# Substitutions in an antibody Fv against a DPANN protein

The target is a nucleotide modification associated domain-containing protein from the DPANN group.

Target (residues unprefixed): MNEPLMEAIADEVKELLKEKNKSYGDGNITSIGKQGILIRLQEKVERLKNMIEKDIDDKESREDSWKDIIGYGIIGTMVERGGWE

Starting Fv (heavy chain H:, light chain L:, each numbered sequentially): VH: DVQLQESGPSLVKPSQTLSLTCSVTGDSISILAFSWIRKFPGNRLEYMGFVLENGPALYNPSLKSRISITRDTSKNQYYLDLNSVTTEDTATYYCANDTLDYWGQGTLVTVSA VL: DIVLTQSPATLSVTPGNSVSLSCRASQSVRSELHWYQQKSHESPRLLIKYANERASGIPSRFSGSGSGTDFTLSINSVETEDFGMYFCQQSDSDPLTFGGGTKLEIK

Modelled complex:
């Protein structure tokens, strides 16, 4: 495993979450807990499946979807531990 | 192939509750959530919120304590209730699926004394 | 909320000519920007999803480009059936928001 690359990606997702945290509030999907997080995860998975199925050549958009999945996984884990709010 | 149809009153008085129904026909098995959107005079669109097929709802904070979106899966119907309406709530109301690619025809609701 | 600013507000065009419609976001929405068409007395119709992917059944004369904050919907060789309102919509952040629209009308 390429540890420096793994660490760089983890840092990018961390920064993405910190930036989006400025937008969290009552109307954000995270306010409805795990069910909301799962729905957003499902949407990102379906996006990736569609891009693969239709051979859509947009690496940046695929990476955005992957990073979003990682981000929702972090939020979901925080919710399970009672530390999101 | 899915069809959505809004129904409800076209005229509501100020301070009352606006109540609309979205009836869904056709193959809706792949739809995860149902949304309500409204279009004001002057062509401004506002996303109001959604309800998950078997779960909670999420609302636009601008509508906060006034809005309720609910469902009756046995009737394949989805409901919008908007409390304490004013003339500023006059709009065409649409229901749509989660990805906003299936929309109902829209229903104009006028709020007037 | 993310504000989407569309320009111009009205665009007059002779059928057969090509046009470009602009949507600018108040902050990056990456590629989560979608385009809708709404003709008079009809419901919105999804045209372009994720900045540049035509929705099912949309003619190839419609195309989208851009990422981040600046997006363009292009209509090559406008047909008479294309006149109406065009809206952009972002799905990067809750709540979902729409642009103010561009009216495409016959010159």
């Amino acid at each position: 495993m390429n540890e420096p690359l793994m660490e760089a990606i983890a840092d990018e997702v961390k920064e993405l979450l910190k930036e989006k945290n400025k937008s969290y509030g009552d109307g954000n999907i995270t306010s409805i807990g795990k069910q909301g997080i799962l729905i957003r995860l499902q949407e990102k998975v379906e996006r990736l499946k569609n891009m693969i199925e239709k051979d859509i050549d947009d690496k940046e958009s695929r990476e955005d979807s992957w990073k979003d999945i990682i981000g929702y996984g972090i939020i979901g884990t925080m919710v399970e531990r009672g530390g999101w709010e | 192939d899915v069809q959505l149809q809004e129904s409800g009153p076209s005229l509501v008085k100020p301070s009352q509750t606006l109540s609309l129904t979205c009836s869904v026909t056709g193959d809706s098995i792949s739809i995860l959530a149902f949304s309500w959107i409204r279009k004001f005079p002057g062509n401004r669109l506002e996303y109001m919120g959604f309800v998950l097929e078997n779960g909670p709802a999420l609302y636009n904070p601008s509508l906060k304590s006034r809005i309720s979106i609910t469902r009756d899966t046995s009737k394949n119907q989805y409901y919008l209730d908007l409390n304490s309406v004013t003339t500023e709530d006059t709009a065409t109301y649409y229901c749509a699926n989660d990805t906003l690619d299936y929309w109902g025809q829209g229903t104009l609701v006028t709020v007037s004394a | 909320d993310i504000v989407l600013t569309q320009s111009p507000a009205t665009l007059s065009v002779t059928p057969g000519n090509s046009v470009s419609l602009s949507c600018r976001a108040s902050q990056s929405v990456r590629s989560e920007l979608h385009w809708y068409q709404q003709k008079s007395h009809e419901s919105p119709r999804l045209l372009i999803k994720y900045a540049n992917e035509r929705a099912s059944g949309i003619p190839s004369r419609f195309s989208g480009s851009g990422s981040g904050t600046d997006f363009t919907l292009s209509i090559n060789s406008v047909e008479t059936e294309d006149f109406g309102m065009y809206f952009c919509q972002q799905s990067d952040s809750d709540p979902l928001t729409f642009g103010g629209g561009t009216k495409l009308e016959i010159k």

All structures and binding outcomes here are computed by a model, not measured.

## Trial 1: H:leucine 52 to tyrosine, L:glutamate 32 to serine, L:aspartate 94 to glutamate

H:Leu52 (CDR-H2) touches Ile39, L:Glu32 (CDR-L1) pairs with Lys44 near Asp68, and L:Asp94 (CDR-L3) contacts Asn28, Ile29 and Arg40. What happens when all three change?

Prediction: The variant binds worse, so the start remains the working design. H:Tyr52 keeps Ile39 and L:Glu94 keeps Arg40, but L:Ser32 makes no steady contact. Losing the Lys44 salt bridge may contribute.

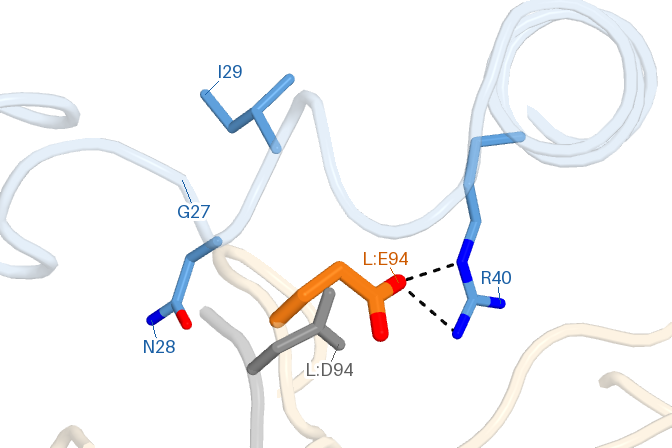
L:aspartate 94 to glutamate near Asn28, Ile29 and Arg40, with the old side chain gray, the new orange and target residues blue. Throughout, dashed lines are the polar contacts of just the one model drawn; some don't hold up in repeat predictions, and the text doesn't count them.

## Trial 2: L:asparagine 52 to lysine

L:Asn52 (CDR-L2) only grazes Asp58. Does a positive charge matter here?

Prediction: Lysine is advantageous and joins the working design. It too only grazes Asp58, so contacts do not explain the gain, though longer-range attraction might.

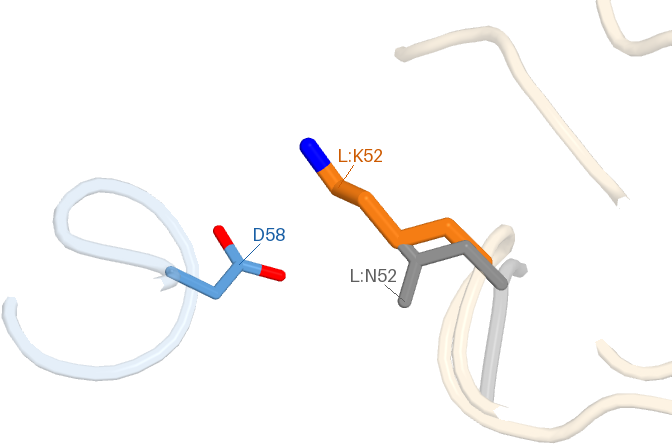
L:asparagine 52 to lysine near Asp58.

## Trial 3: H:glutamate 53 to proline, L:glutamate 32 to tyrosine, L:serine 93 to phenylalanine

H:Glu53 (CDR-H2) and L:Ser93 (CDR-L3) lack steady contacts, while L:Glu32 sits between attractive Lys44 and repulsive Asp68. How do three rings fare?

Prediction: The trio is superior by the score and is carried forward. L:Tyr32 hydrogen-bonds to Lys44 and Asp68 and rests against Asp64 and Asp68. A hydroxyl can both donate and accept hydrogen bonds, which probably suits these mixed charges. L:Phe93 lies against Glu19 and Lys20, while H:Pro53 makes no steady contact. Individual contributions are unresolved.

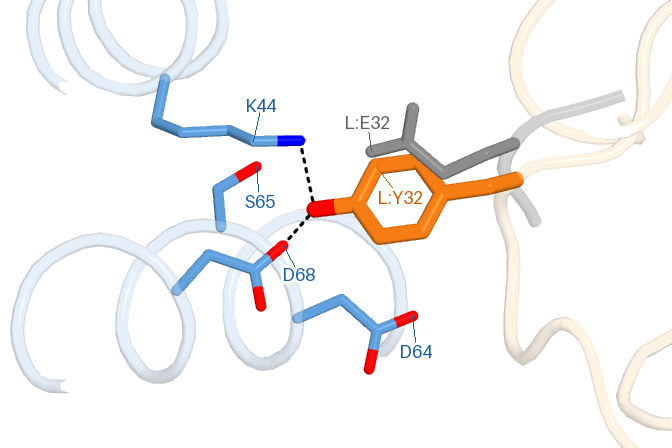
L:glutamate 32 to tyrosine near Lys44, Asp64 and Asp68.

## Trial 4: H:leucine 52 to phenylalanine, H:aspartate 98 to asparagine, L:tyrosine 32 to aspartate

H:Leu52 touches Ile32 and Ile39, H:Asp98 (CDR-H3) faces the like-charged Glu43, and L:Tyr32 links Lys44 and Asp68. What is the net effect?

Prediction: The combination is damaging and is dropped. H:Phe52 adds contact with Gly36 and H:Asn98 hydrogen-bonds to Glu43. However, L:Asp32 gives up tyrosine's bonds and puts negative charge beside Asp68, a plausible cause.

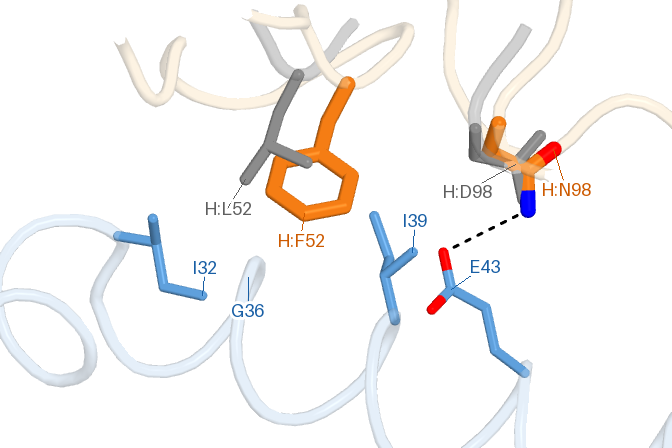
H:leucine 52 to phenylalanine and H:aspartate 98 to asparagine near Ile32, Ile39 and Glu43.

## Trial 5: L:leucine 96 to proline

L:Leu96 (CDR-L3) has no steady target contact. How does the loop respond to proline?

Prediction: Proline is tolerated without clear benefit and is not kept. It also stays clear of the target, which may explain the indifference.

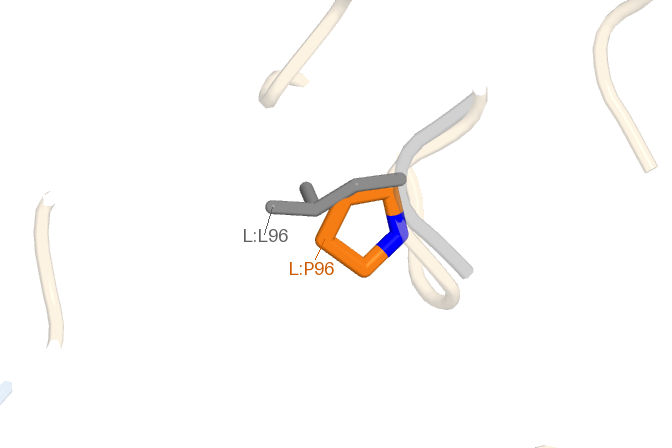
L:leucine 96 to proline, with no target residue close enough to draw.

## Trial 6: H:proline 56 to glutamate, L:tyrosine 50 to proline, L:aspartate 92 to phenylalanine

H:Pro56 (CDR-H2) touches Ile32, L:Tyr50 (CDR-L2) lies against Arg47, and L:Asp92 (CDR-L3) holds Lys20 through a salt bridge and a backbone hydrogen bond. What does replacing them do?

Prediction: This variant binds far worse and is discarded. H:Glu56 only brushes Ser31 and Ile32, L:Pro50 trades ring packing for a backbone bond to Arg47, and L:Phe92 touches Leu16 and Lys20 without pairing charges. Any of these losses could matter.

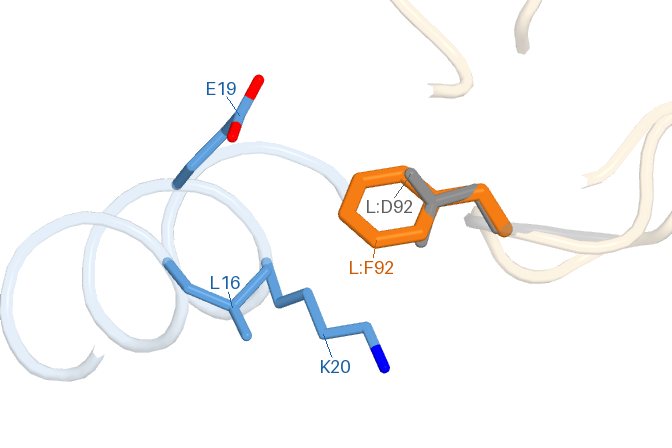
L:aspartate 92 to phenylalanine near Leu16, Glu19 and Lys20.

## Trial 7: H:leucine 58 to glutamine

H:Leu58 (CDR-H2) rests against Gly27. How does a polar side chain compare?

Prediction: The two are about equal, and leucine stays. H:Gln58 hydrogen-bonds to Ser31 and the Asn28 backbone, perhaps merely replacing bonds those groups would make with water.

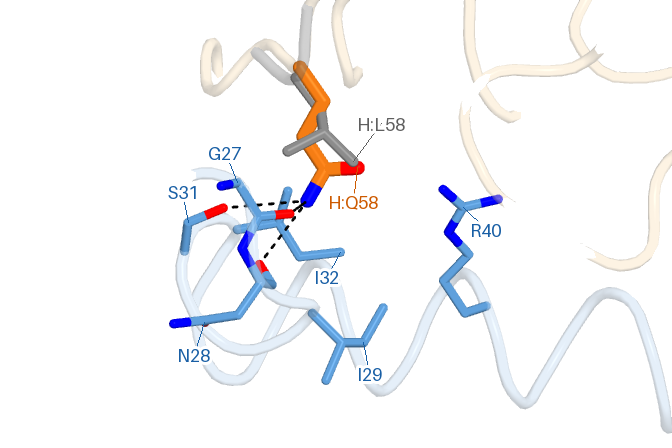
H:leucine 58 to glutamine near Gly27, Asn28 and Ser31.

## Trial 8: H:isoleucine 29 to valine

H:Ile29 (CDR-H1) makes no lasting contact with the target. Does removing one carbon matter?

Prediction: The substitution is neutral and is not adopted. Valine makes no lasting contact either, and probably preserves the loop's shape.

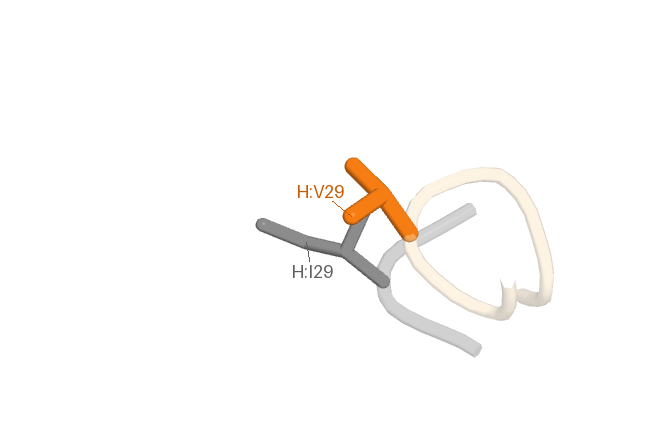
H:isoleucine 29 to valine, with no target residue within drawing range.

## Trial 9: H:proline 56 to glutamate, L:tyrosine 32 to alanine, L:glutamate 53 to aspartate

H:Pro56 touches Ile32, L:Tyr32 engages Lys44, Asp64 and Asp68, and L:Glu53 (CDR-L2) pairs with Arg47 while touching Ile56. How does this set compare?

Prediction: It is inferior by the score, leaving the working design unchanged. H:Glu56 still touches Ile32, and the shorter L:Asp53 keeps Arg47 but misses Ile56. L:Ala32 loses all of tyrosine's contacts, probably the largest cost.

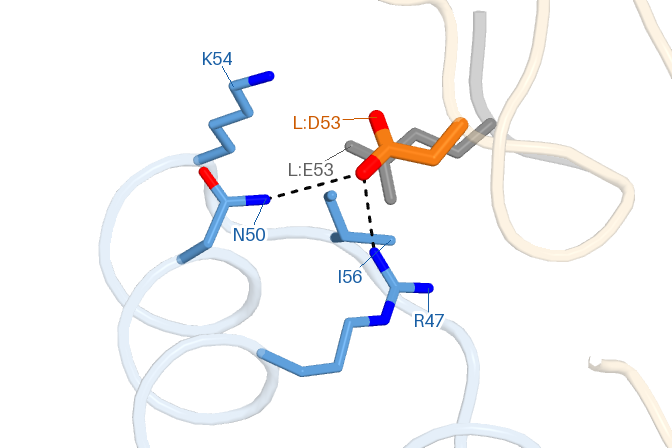
L:glutamate 53 to aspartate near Arg47 and Ile56.

## Trial 10: H:alanine 57 to leucine, L:tyrosine 32 to histidine, L:aspartate 94 to glutamine

H:Ala57 (CDR-H2) skims Ser31 and Ile32, L:Tyr32 bonds to Lys44 and Asp68, and L:Asp94 touches Tyr24 and pairs with Arg40. Which way does binding move?

Prediction: Binding is worse, and the substitutions are dropped. H:Leu57 finds no steady partner. L:His32 keeps both hydrogen bonds but no longer packs against Asp68. L:Gln94 retains Tyr24 and gains a backbone bond to Ser23, but forfeits the salt bridge. Reduced packing or lost charge pairing could be responsible.

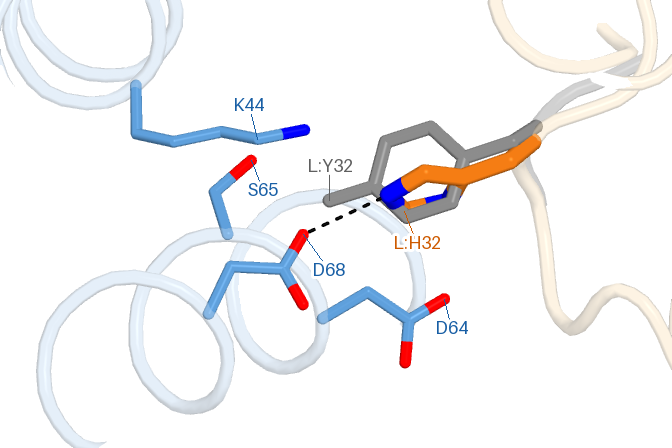
L:tyrosine 32 to histidine near Lys44, Asp64 and Asp68.

## Trial 11: H:aspartate 98 to asparagine

H:Asp98 still faces Glu43. What does neutralizing it achieve on its own?

Prediction: Asparagine is tolerated, with essentially no change, and is not kept. A hydrogen bond to Glu43 replaces the repulsion, apparently to little effect. This suggests the loss in trial 4 came from the other substitutions.

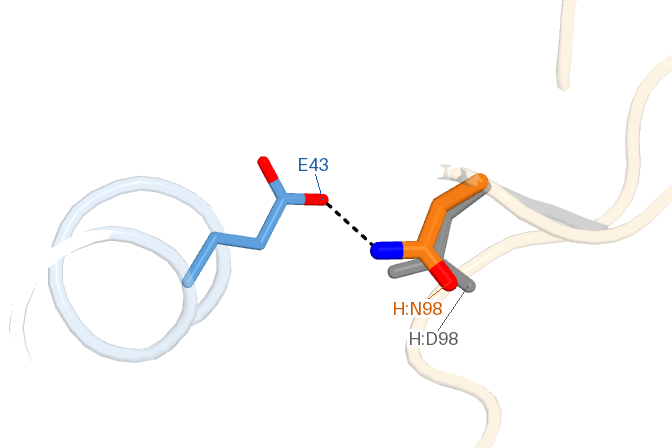
H:aspartate 98 to asparagine near Glu43.

## Trial 12: H:leucine 52 to aspartate, H:aspartate 98 to arginine, L:glutamine 27 to histidine

H:Leu52 touches Ile32 and Ile39, H:Asp98 neighbors Glu43, and L:Gln27 (CDR-L1) hydrogen-bonds to Glu19. What follows from rearranging the charges?

Prediction: The variant binds better and becomes the working design. H:Asp52 pairs with Arg40, which L:Asp94 releases. H:Arg98 forms a salt bridge with Glu43 and lies against Arg40 despite their like charges. L:His27 rests on Glu19. The two salt bridges plausibly drive the gain, though neither is tested alone.

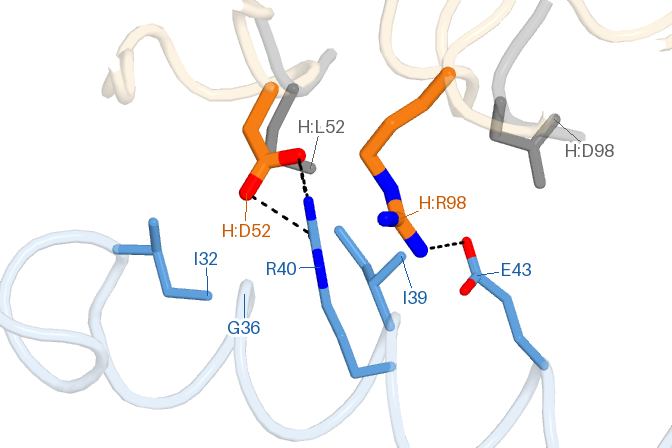
H:leucine 52 to aspartate and H:aspartate 98 to arginine near Ile39, Arg40 and Glu43.

## Trial 13: L:arginine 30 to lysine, L:tyrosine 50 to glutamate, L:aspartate 92 to tyrosine

L:Arg30 (CDR-L1) touches Leu16 and pairs with Asp64 and Asp68 near Lys20. L:Tyr50 lies against Arg47, and L:Asp92 pairs with Lys20. What results from exchanging all three?

Prediction: The set is severely damaging and is discarded. The model finds no reliable binding arrangement, so new contacts cannot be read. As in trial 6, L:Tyr50 and L:Asp92 change together, suggesting that at least one is important.

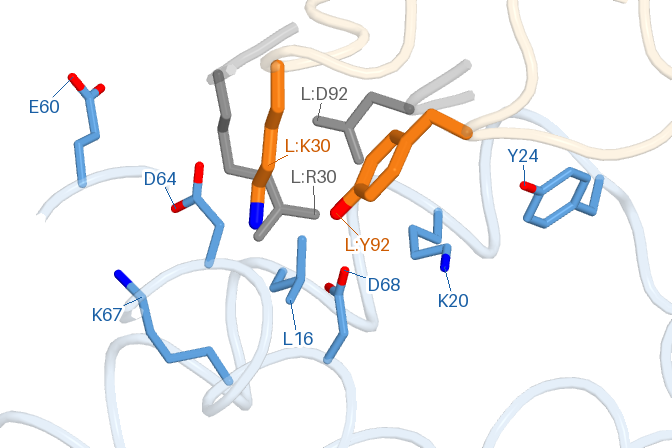
L:arginine 30 to lysine and L:aspartate 92 to tyrosine near Lys20, Asp64 and Asp68.

## Trial 14: H:aspartate 52 to phenylalanine, H:threonine 99 to isoleucine, L:arginine 30 to tyrosine

H:Asp52 pairs with Arg40, H:Thr99 (CDR-H3) grazes Glu43, and L:Arg30 bridges Asp64 and Asp68. How do more hydrophobic residues fare?

Prediction: By the score they are far inferior, and none is kept. H:Phe52 touches Gly36 and Ile39, L:Tyr30 touches Leu16, Lys20 and Asp64, and H:Ile99 has no steady contact. This packing apparently cannot replace the salt bridges lost on both chains.

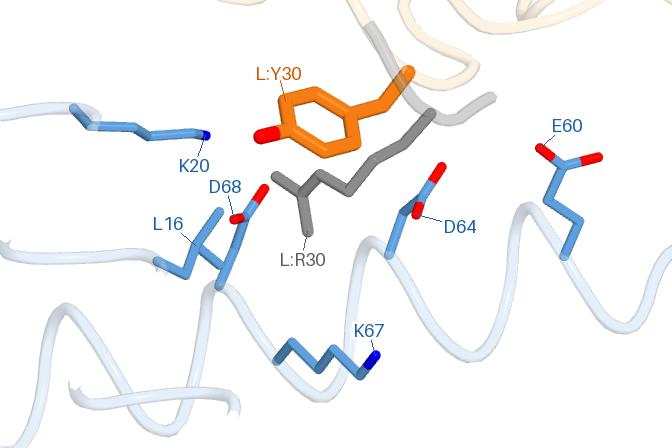
L:arginine 30 to tyrosine near Leu16, Lys20, Asp64 and Asp68.

## Trial 15: H:arginine 98 to tryptophan

H:Arg98 lies against Arg40 and pairs with Glu43. How does a large aromatic compare?

Prediction: Tryptophan binds worse, so arginine stays. H:Trp98 covers Ile39, Arg40 and Glu43 but cannot form a salt bridge. With asparagine no better than aspartate earlier, positive charge seems to be what helps here.

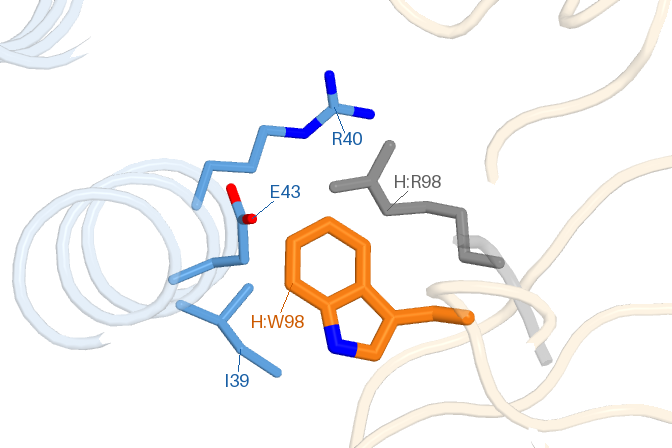
H:arginine 98 to tryptophan near Ile39, Arg40 and Glu43.

## The final design

The best design comes from trial 12 and also carries the substitutions of trials 2 and 3. It is predicted to bind far better than the start, with a confidently modelled interface.

Final Fv: VH: DVQLQESGPSLVKPSQTLSLTCSVTGDSISILAFSWIRKFPGNRLEYMGFVDPNGPALYNPSLKSRISITRDTSKNQYYLDLNSVTTEDTATYYCANRTLDYWGQGTLVTVSA VL: DIVLTQSPATLSVTPGNSVSLSCRASHSVRSYLHWYQQKSHESPRLLIKYAKERASGIPSRFSGSGSGTDFTLSINSVETEDFGMYFCQQSDFDPLTFGGGTKLEIK

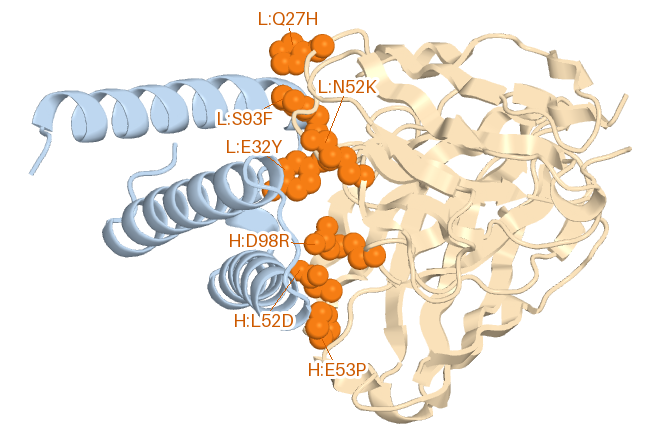
The final complex, with the target pale blue, the binder pale orange and side chains that differ from the start as orange spheres.

## What this target wants

The predictions favor matched charges along the target's helices: L:Arg30 against Asp64 and Asp68, L:Asp92 against Lys20, L:Glu53 against Arg47, H:Asp52 against Arg40 and H:Arg98 against Glu43. They also favor lysine at L:52, although it makes little contact. Only H:Arg98 and L:Lys52 have support from single substitutions; the rest is inferred from combinations.

Aromatics appear useful alongside these pairs, with L:Tyr32 bonding to Lys44 and Asp68, L:Tyr50 against Arg47, and L:Phe93 against Lys20 and Ser23. The substitutions tried at H:29, H:58 and L:96 make little predicted difference.

The predictions argue against trading the final design's salt bridges for aromatic bulk, placing a small or acidic residue at L:32, or replacing L:Tyr50 and L:Asp92 together.